Side-chain swaps in a minibinder against a Chloroflexota ferritin family protein

The target was a ferritin family protein from Chloroflexota.

Target sequence: MMDDAQKRMETLKKAMAIELKEKGFYLAAAEAAVNPVAKQLFERLALEEDVHAERFKAIEAELSKGHDWPVAVAAPSSGGAHLKAVVSAFNKGASPKYVVAARSELDAMKQAMAKELEAYDMYRTRASETGSQAEKKFYTTLAGEERGHHLALLDSYEYLTDPAGWYTVKEKWTLEG

Starting binder sequence: MLSIAQLERRAERYRGYFLSFLRDLAEMPDDFSPEARAYFAEQAEYSFRRYRIAIAEIRRQLR

In silico complex, binder last:
Amino acid sequence: MMDDAQKRMETLKKAMAIELKEKGFYLAAAEAAVNPVAKQLFERLALEEDVHAERFKAIEAELSKGHDWPVAVAAPSSGGAHLKAVVSAFNKGASPKYVVAARSELDAMKQAMAKELEAYDMYRTRASETGSQAEKKFYTTLAGEERGHHLALLDSYEYLTDPAGWYTVKEKWTLEG
Amino acid sequence: MLSIAQLERRAERYRGYFLSFLRDLAEMPDDFSPEARAYFAEQAEYSFRRYRIAIAEIRRQLR
């Protein structure tokens, strides 16, 4: 039977591997992307996954010293601000001239959405299982950030598949909100 | 131009995001940072706006 300390370390190692793999995926997608909205999205998400990987690395270093889960990374406010900038850029019109998205770019967004959902589920599960408040806060924040990534991917996908309709509704929406 | 069915799926997804972020806010311990709370609140607000946009387009197409 796996105890909580064993679940903690197994989740940490798996999470680090996932975040590094996601970083690599987004870097490759950004390099291949021609559509400027897709390229900018993938670049920003790669930075987010790098930040996540570095946070897990710092936690692993503290745990390997025999210290407890660090409080300083429990609520990464800079991660939240970074994600806010990604969403803000799309909403405020990092408005490049409309360019038709390649099928490969749209497929990469769909693939990414599935990966973000998987990461979200893992982090929510660990947050619910841990007895550590610092660990719970950390995974709760990370899960929210992963769901924010999924939302950014979905919104960008919808924009790139129907930019004219997206703009028309955005104009009406700004009058309402 | 999206179909009604496509818009309904879009609306349901945005509604799901909205409810998820609201649940996280409601369950969030009082000692979470103001920045973390602001992030979840902003994502909930954005999700709701996208939901309303999809609903408005559905209503427009049905007129």
């Amino acid at each position: 039977m796996m105890d909580d300390a064993q679940k903690r370390m197994e989740t940490l190692k798996k999470a680090m591997a996932i975040e590094l793999k996601e970083k690599g995926f987004y870097l490759a997608a950004a390099e291949a992307a021609v559509n400027p909205v897709a390229k900018q999205l993938f670049e920003r998400l790669a930075l987010e996954e790098d930040v996540h990987a570095e946070r897990f690395k710092a936690i692993e270093a503290e745990l390997s010293k025999g210290h407890d889960w660090p409080v300083a990374v429990a609520a990464p406010s800079s991660g939240g601000a970074h994600l806010k900038a990604v969403v803000s850029a799309f909403n405020k019109g990092a408005s490049p001239k409309y360019v038709v998205a390649a099928r490969s770019e749209l497929d990469a967004m769909k693939q990414a959405m599935a990966k973000e959902l998987e990461a979200y589920d893992m982090y929510r599960t660990r947050a619910s299982e841990t007895g550590s408040q610092a660990e719970k806060k950390f995974y709760t924040t990370l899960a929210g950030e992963e769901r924010g990534h999924h939302l950014a991917l979905l919104d960008s996908y919808e924009y790139l598949t129907d930019p004219a309709g997206w703009y028309t509704v955005k104009e009406k929406w700004t009058l309402e909100g | 131009m999206l179909s009604i069915a496509q818009l309904e799926r879009r609306a349901e997804r945005y509604r799901g995001y909205f409810l998820s972020f609201l649940r996280d806010l409601a369950e969030m311990p009082d000692d979470f940072s103001p920045e973390a709370r602001a992030y979840f609140a902003e994502q909930a607000e954005y999700s709701f706006r996208r939901y309303r946009i999809a609903i408005a387009e559905i209503r427009r197409q049905l007129r």

All structures and binding outcomes described here were computed predictions, and none was measured.

Consider Arg10→Glu, which was predicted to worsen binding relative to the baseline, meaning the best design so far, here the starting one. Arg10, in the binder's first helix, had rested against the target's Glu158 and formed a salt bridge with it. The variant could not be placed reliably on the target, so its contacts were unknown. Putting one acid opposite another probably turned attraction into repulsion, and Arg10 was kept.

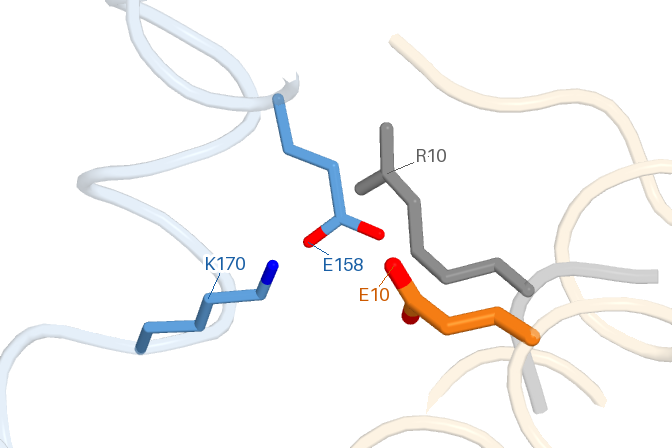
Arg10→Glu, with the old side chain in gray, the new one in orange and the target's Glu158 and Lys170 in blue. Throughout, dashed lines are the polar contacts of just the one model drawn; some don't hold up in repeat predictions, and the text doesn't count them.

When Tyr17→Arg was introduced into the baseline, predicted binding was greatly weakened. Tyr17, also in the first helix, had packed against the target's Arg147, His150, Leu151 and Leu154 and hydrogen-bonded to His150. No dependable binding mode emerged with arginine. It presumably covered the leucines less well than a flat ring did, while bringing a positive charge close to Arg147. The swap was dropped.

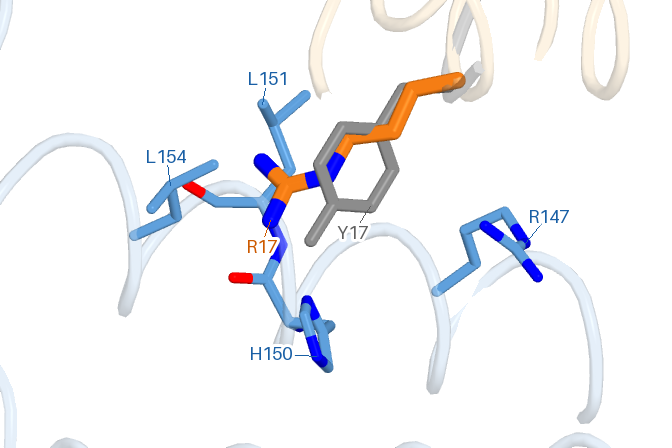
Tyr17→Arg, laid onto the baseline's pose, with the target's Arg147, His150, Leu151 and Leu154.

For the Phe32→Tyr variant, binding was expected to be weaker than the baseline's. Phe32 sat in the loop between the binder's helices and leaned on the target's Lys137 and Thr140. The variant's position on the target was uncertain. Tyrosine adds only a hydroxyl, which suggested that extra length or polarity fitted poorly here, and the baseline stayed as it was.

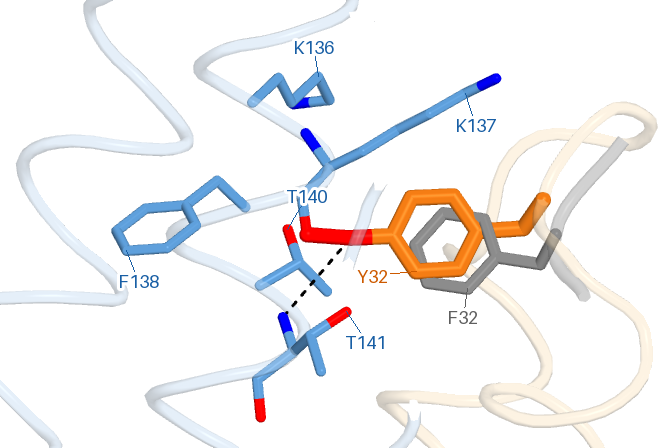
Phe32→Tyr near the target's Lys137, Thr140 and Thr141.

According to the prediction, Tyr39→Leu made the binder worse at holding the target. Tyr39, in the second helix, had lain against the target's Glu145. The leucine variant gave no trustworthy complex to inspect, but its shorter, branched side chain may have failed to span the surface that the ring covered. Tyr39 was retained.

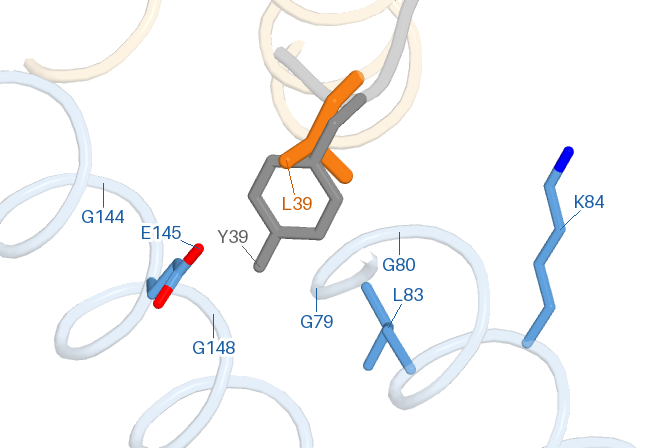
Tyr39→Leu among target residues including Gly80, Gly144, Glu145 and Gly148.

The swap Arg10→Tyr worsened modelled binding. It removed the charge that had paired with the target's Glu158, and the variant found no well-defined place on the target. Unlike glutamate, tyrosine brought no repelling charge, so this result suggested that the position benefited from a positive or long, flexible side chain. The swap was not carried forward.

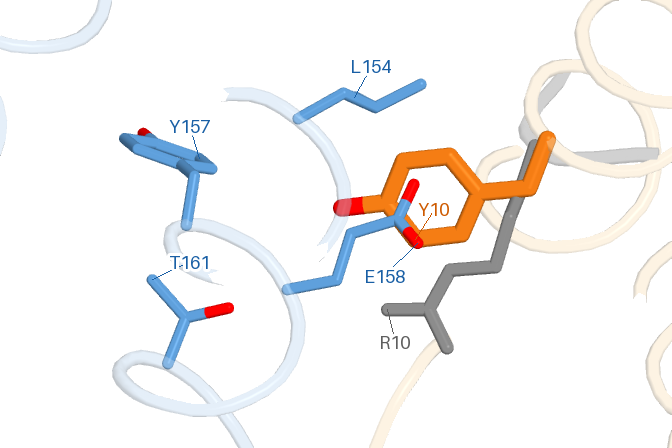
Arg10→Tyr, superimposed on the baseline's pose, with the target's Leu154, Tyr157, Glu158 and Thr161.

When Asp24→Asn was introduced, computed binding fell sharply. Asp24, in the first helix, had formed a salt bridge with the target's Arg124. Asparagine has nearly the same shape but is neutral, which pointed to the lost charge as the cause. The variant's placement was too doubtful to show whether that particular bridge was responsible. Asp24 stayed.

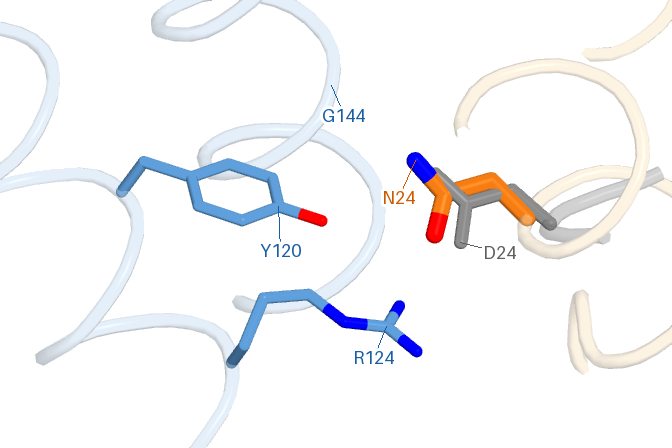
Asp24→Asn, overlaid on the baseline's pose, with the target's Tyr120, Arg124 and Gly144.

For the Phe32→Met variant, binding was expected to be far stronger than the baseline's. Met32 touched the same target residues as the phenylalanine had, Lys137 and Thr140, but the neighbouring loop made new contacts. The binder's Pro29 now lay against the target's Lys136 and Lys137, and the binder's Asp31 also packed against Lys137. A slim, flexible, nonpolar side chain probably let the loop settle better than either ring did.

The gain came despite losses in the first helix, where Ser20 stopped packing against the target's Arg147, and both Asp24 and Glu27 lost their salt bridges to the target's Arg124. The Asp24 bridge was therefore not indispensable in every setting. This variant became the baseline.

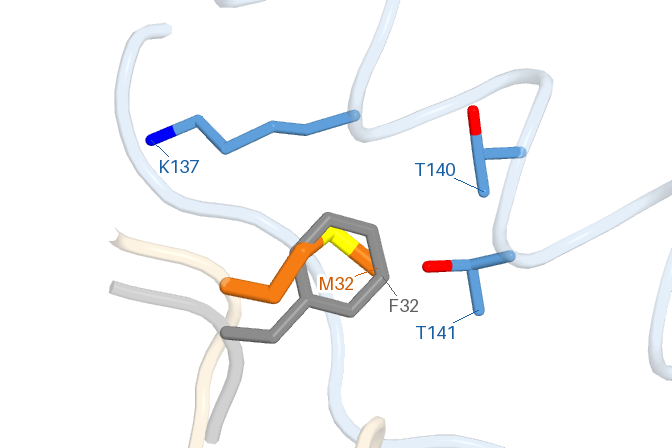
Phe32→Met beside the target's Lys137, Thr140 and Thr141.

According to the prediction, Tyr46→His made the binder better at holding the target. In the baseline, Tyr46 of the second helix had touched the target's Asp155 and hydrogen-bonded to it. His46 did both and also packed against the target's Leu151, so the smaller ring seemed to fit this boundary between polar and nonpolar surface more comfortably. Farther away, the binder's Asp24 regained its salt bridge to the target's Arg124 and added a hydrogen bond to the target's Tyr120, while the binder's Ile53 left the target's Tyr167. His46 was carried forward with Met32.

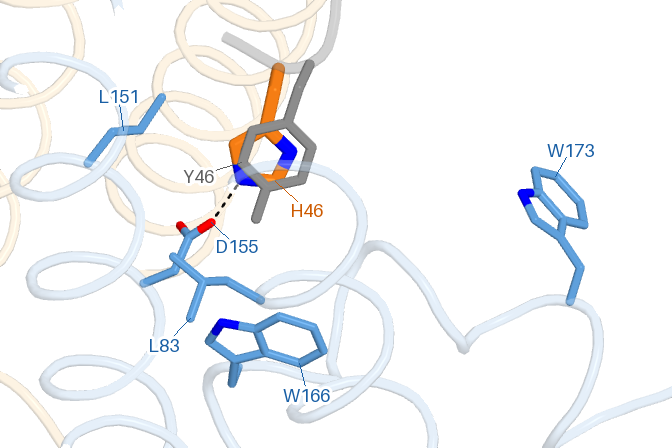
Tyr46→His with target residues including Leu151, Asp155 and Trp166.

Consider Tyr17→Phe, which greatly improved predicted binding. Both rings lay against the target's Arg147, His150, Leu151 and Leu154. The tyrosine's original hydrogen bond to His150 was already absent from the baseline, so the swap may have spared the cost of burying an unpaired hydroxyl. Elsewhere, the binder's Leu2 gained contact with the target's Asp162, while its Tyr14, Gln43 and Ile53 lost packing against the target's Glu158, Leu151 and Val169, respectively. The contacts alone did not explain so large a gain. Phe17 joined Met32 and His46 in the baseline.

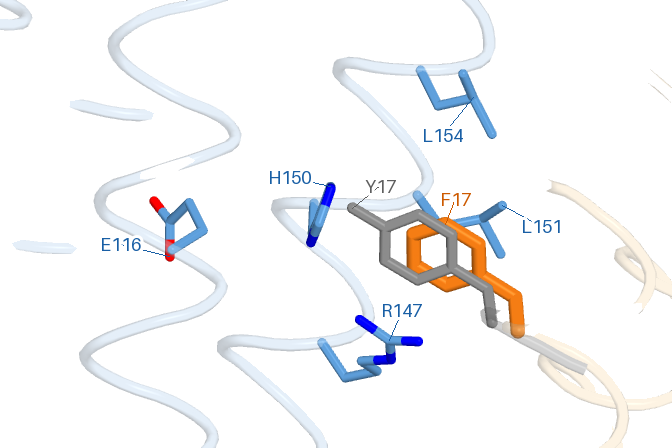
Tyr17→Phe with target residues including Arg147, His150, Leu151 and Leu154.

When Phe21→Thr was introduced into the baseline, modelled binding was weakened. Phe21, in the first helix, had rested on the target's Arg147, whereas Thr21 hydrogen-bonded to it and the binder shifted. New contacts appeared, including a hydrogen bond from the backbone of the binder's Phe17 to Arg147. However, Phe17 came off the target's Leu154, and the binder's Tyr39 lost its hydrogen bond to the target's Gly144 backbone and its packing against Glu145 next to it. The bulky ring probably helped hold the binder in register, and it was kept.

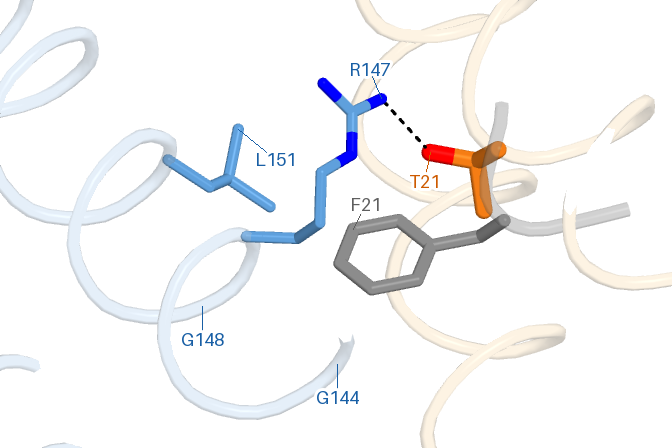
Phe21→Thr near the target's Gly144, Arg147, Gly148 and Leu151.

For the Asp31→Glu variant, binding was expected to be much weaker than the baseline's. From the loop, Asp31 had hydrogen-bonded to the target's Gln133, and had both packed against the target's Lys137 and formed a salt bridge with it. Glu31 kept only the packing. Other contacts were traded, with the binder's Tyr14 gaining a hydrogen bond to the target's Glu158 and its Ser20 losing one to the target's Arg147. Since the charge was unchanged, the extra methylene probably carried the carboxylate past its partners. The swap was discarded.

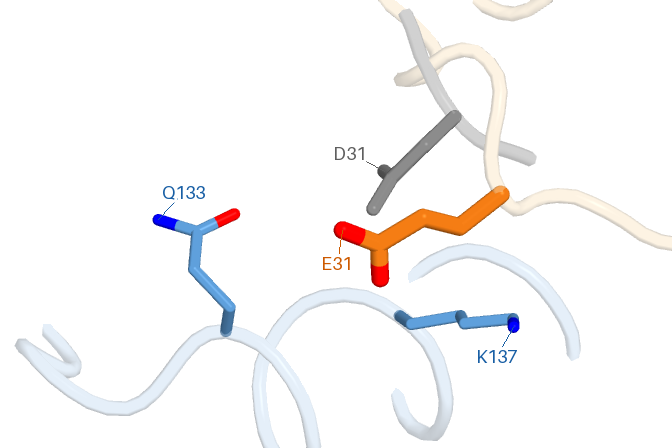
Asp31→Glu beside the target's Gln133 and Lys137.

According to the prediction, Asp31→Ala made the binder far worse at holding the target. Alanine only grazed the target's Lys137 and could make neither of the aspartate's polar interactions. The binder moved, and its Arg23, Asp24 and Glu27 each lost an interaction with the target's Tyr120 or Arg124. New packing of the binder's Arg49 and Ile53 against the target's Trp173 and Val169 did not compensate. Asp31 appeared to anchor this end of the interface and stayed in the baseline.

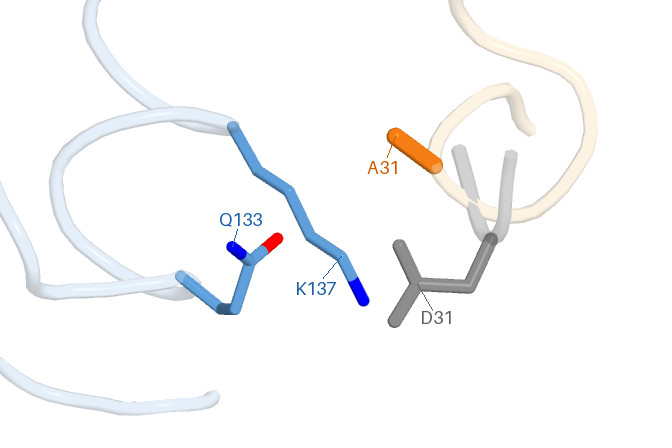
Asp31→Ala with the target's Gln133 and Lys137.

The swap Arg10→Lys left predicted binding essentially unchanged. In this baseline, Arg10 had packed against the target's Glu158 and formed salt bridges with both Glu158 and Asp162. Lys10 kept the packing but neither bridge. Taken with the glutamate and tyrosine variants, this suggested that a long, positive side chain near the acidic patch mattered more than exact pairing. With no gain from the swap, Arg10 remained.

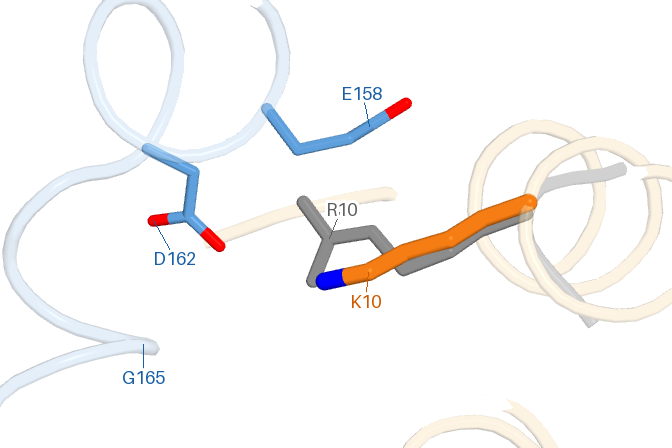
Arg10→Lys near the target's Glu158, Asp162 and Gly165.

When Tyr39→Asn was introduced, computed binding was severely weakened. Tyr39 had by then lain across the target's Pro76, Gly144 and Glu145, with a hydrogen bond to the Gly144 backbone. Asn39 exchanged all of this for a hydrogen bond to the target's Ser78, and the binder's Phe40 lost contact with the target's Thr140. Glycine leaves a helix backbone exposed for a flat ring to cover, which may explain why neither leucine nor asparagine could stand in. The baseline was unchanged.

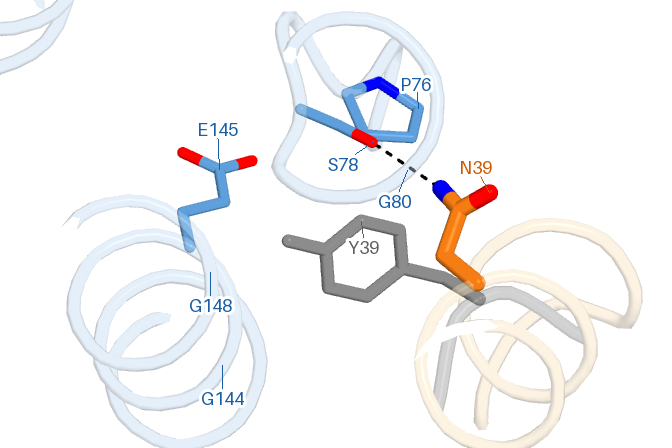
Tyr39→Asn among target residues including Pro76, Ser78, Gly144 and Glu145.

For the Asp31→Gln variant, expected binding was far below the baseline's. No reliable arrangement of the complex was found, so the fate of the contacts with the target's Gln133 and Lys137 could not be seen. Glutamine is both longer than aspartate and uncharged, and it probably combined a poor fit with the loss of the salt bridge. It was not adopted.

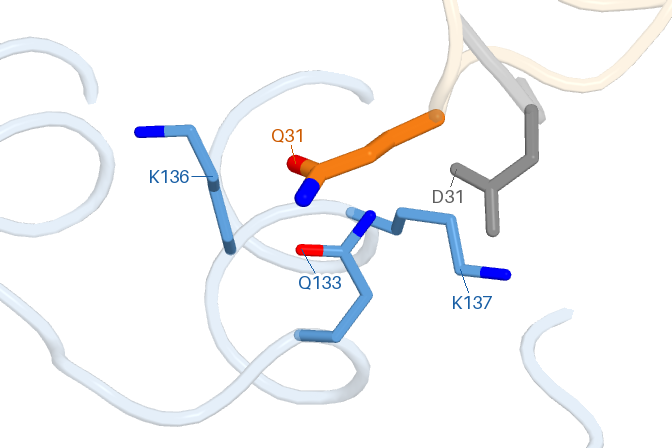
Asp31→Gln, laid onto the baseline's pose, with the target's Gln133 and Lys137.

According to the prediction, Asp31→Phe left the binder much less able to hold the target. The ring spread over the target's Gln133, Lys136 and Lys137 but offered no hydrogen bond or salt bridge. The binder's Pro29 lost contact with Lys136, and its Arg23 and Asp24 lost interactions with the target's Arg124 and Tyr120, although its Tyr14 engaged the target's Glu158. Broader packing apparently could not replace a short, well-placed acid, so Asp31 was kept.

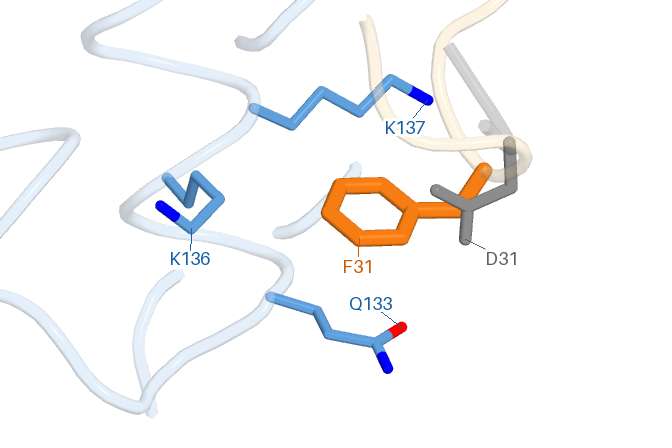
Asp31→Phe beside the target's Gln133, Lys136 and Lys137.

Consider Ser47→Asp, which was predicted to worsen binding greatly. Ser47, in the second helix, had only brushed the target's Leu151, and the variant could not be positioned with any certainty. Losing so slight a contact would hardly explain the result. More likely, a carboxylate was costly to shield from water beside the leucine. The swap was rejected.

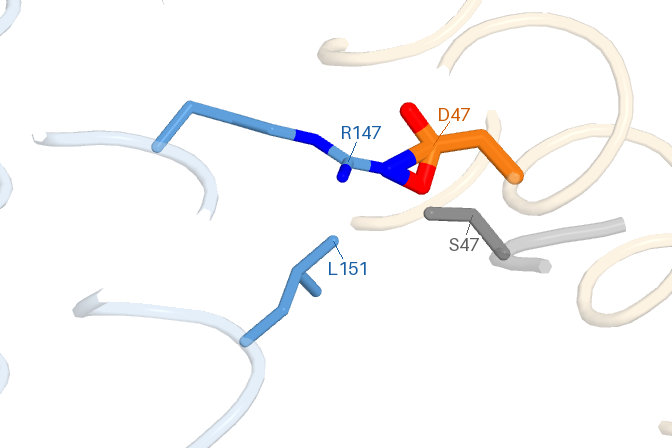
Ser47→Asp near the target's Arg147 and Leu151.

The best design overall carried Tyr17→Phe + Phe32→Met + Tyr46→His. Its interface was modelled with confidence, and its predicted binding was far better than the starting design's.

Final binder sequence: MLSIAQLERRAERYRGFFLSFLRDLAEMPDDMSPEARAYFAEQAEHSFRRYRIAIAEIRRQLR

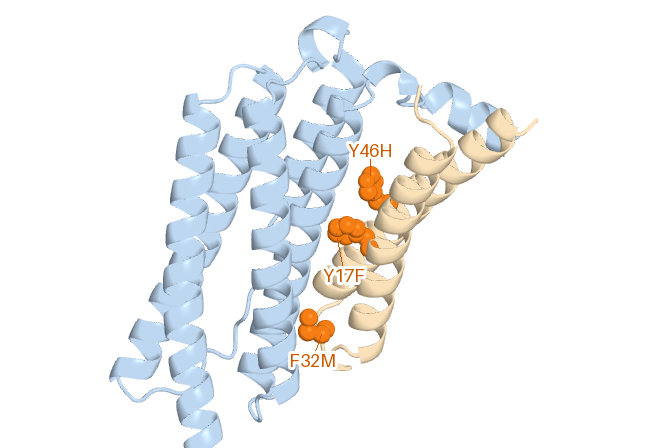
The whole final complex, with the target in pale blue, the binder in pale orange and the side chains changed by Tyr17→Phe + Phe32→Met + Tyr46→His as orange spheres.

The predictions favored a binder with aromatic rings at the centre of the interface. Position 17 did best with a nonpolar ring over the target's Arg147, His150, Leu151 and Leu154, and position 21 with a ring against Arg147. Position 39 preferred tyrosine across the target's Pro76, Gly144 and Glu145, while histidine at position 46 served both Leu151 and Asp155 of the target. In the binder's loop, flexible methionine at position 32 suited the target's Lys137 and Thr140 better than a ring.

Around that centre, the predictions favored complementary charges: arginine or lysine at position 10 near the target's Glu158, aspartate at position 24 facing its Arg124, and specifically aspartate at position 31 for its Gln133 and Lys137. They argued against arginine at position 17 or aspartate at position 47 beside the target's leucines, smaller side chains in place of the rings at positions 21 and 39, neutralizing the binder's Asp24 or Asp31, and even lengthening Asp31 by a single carbon.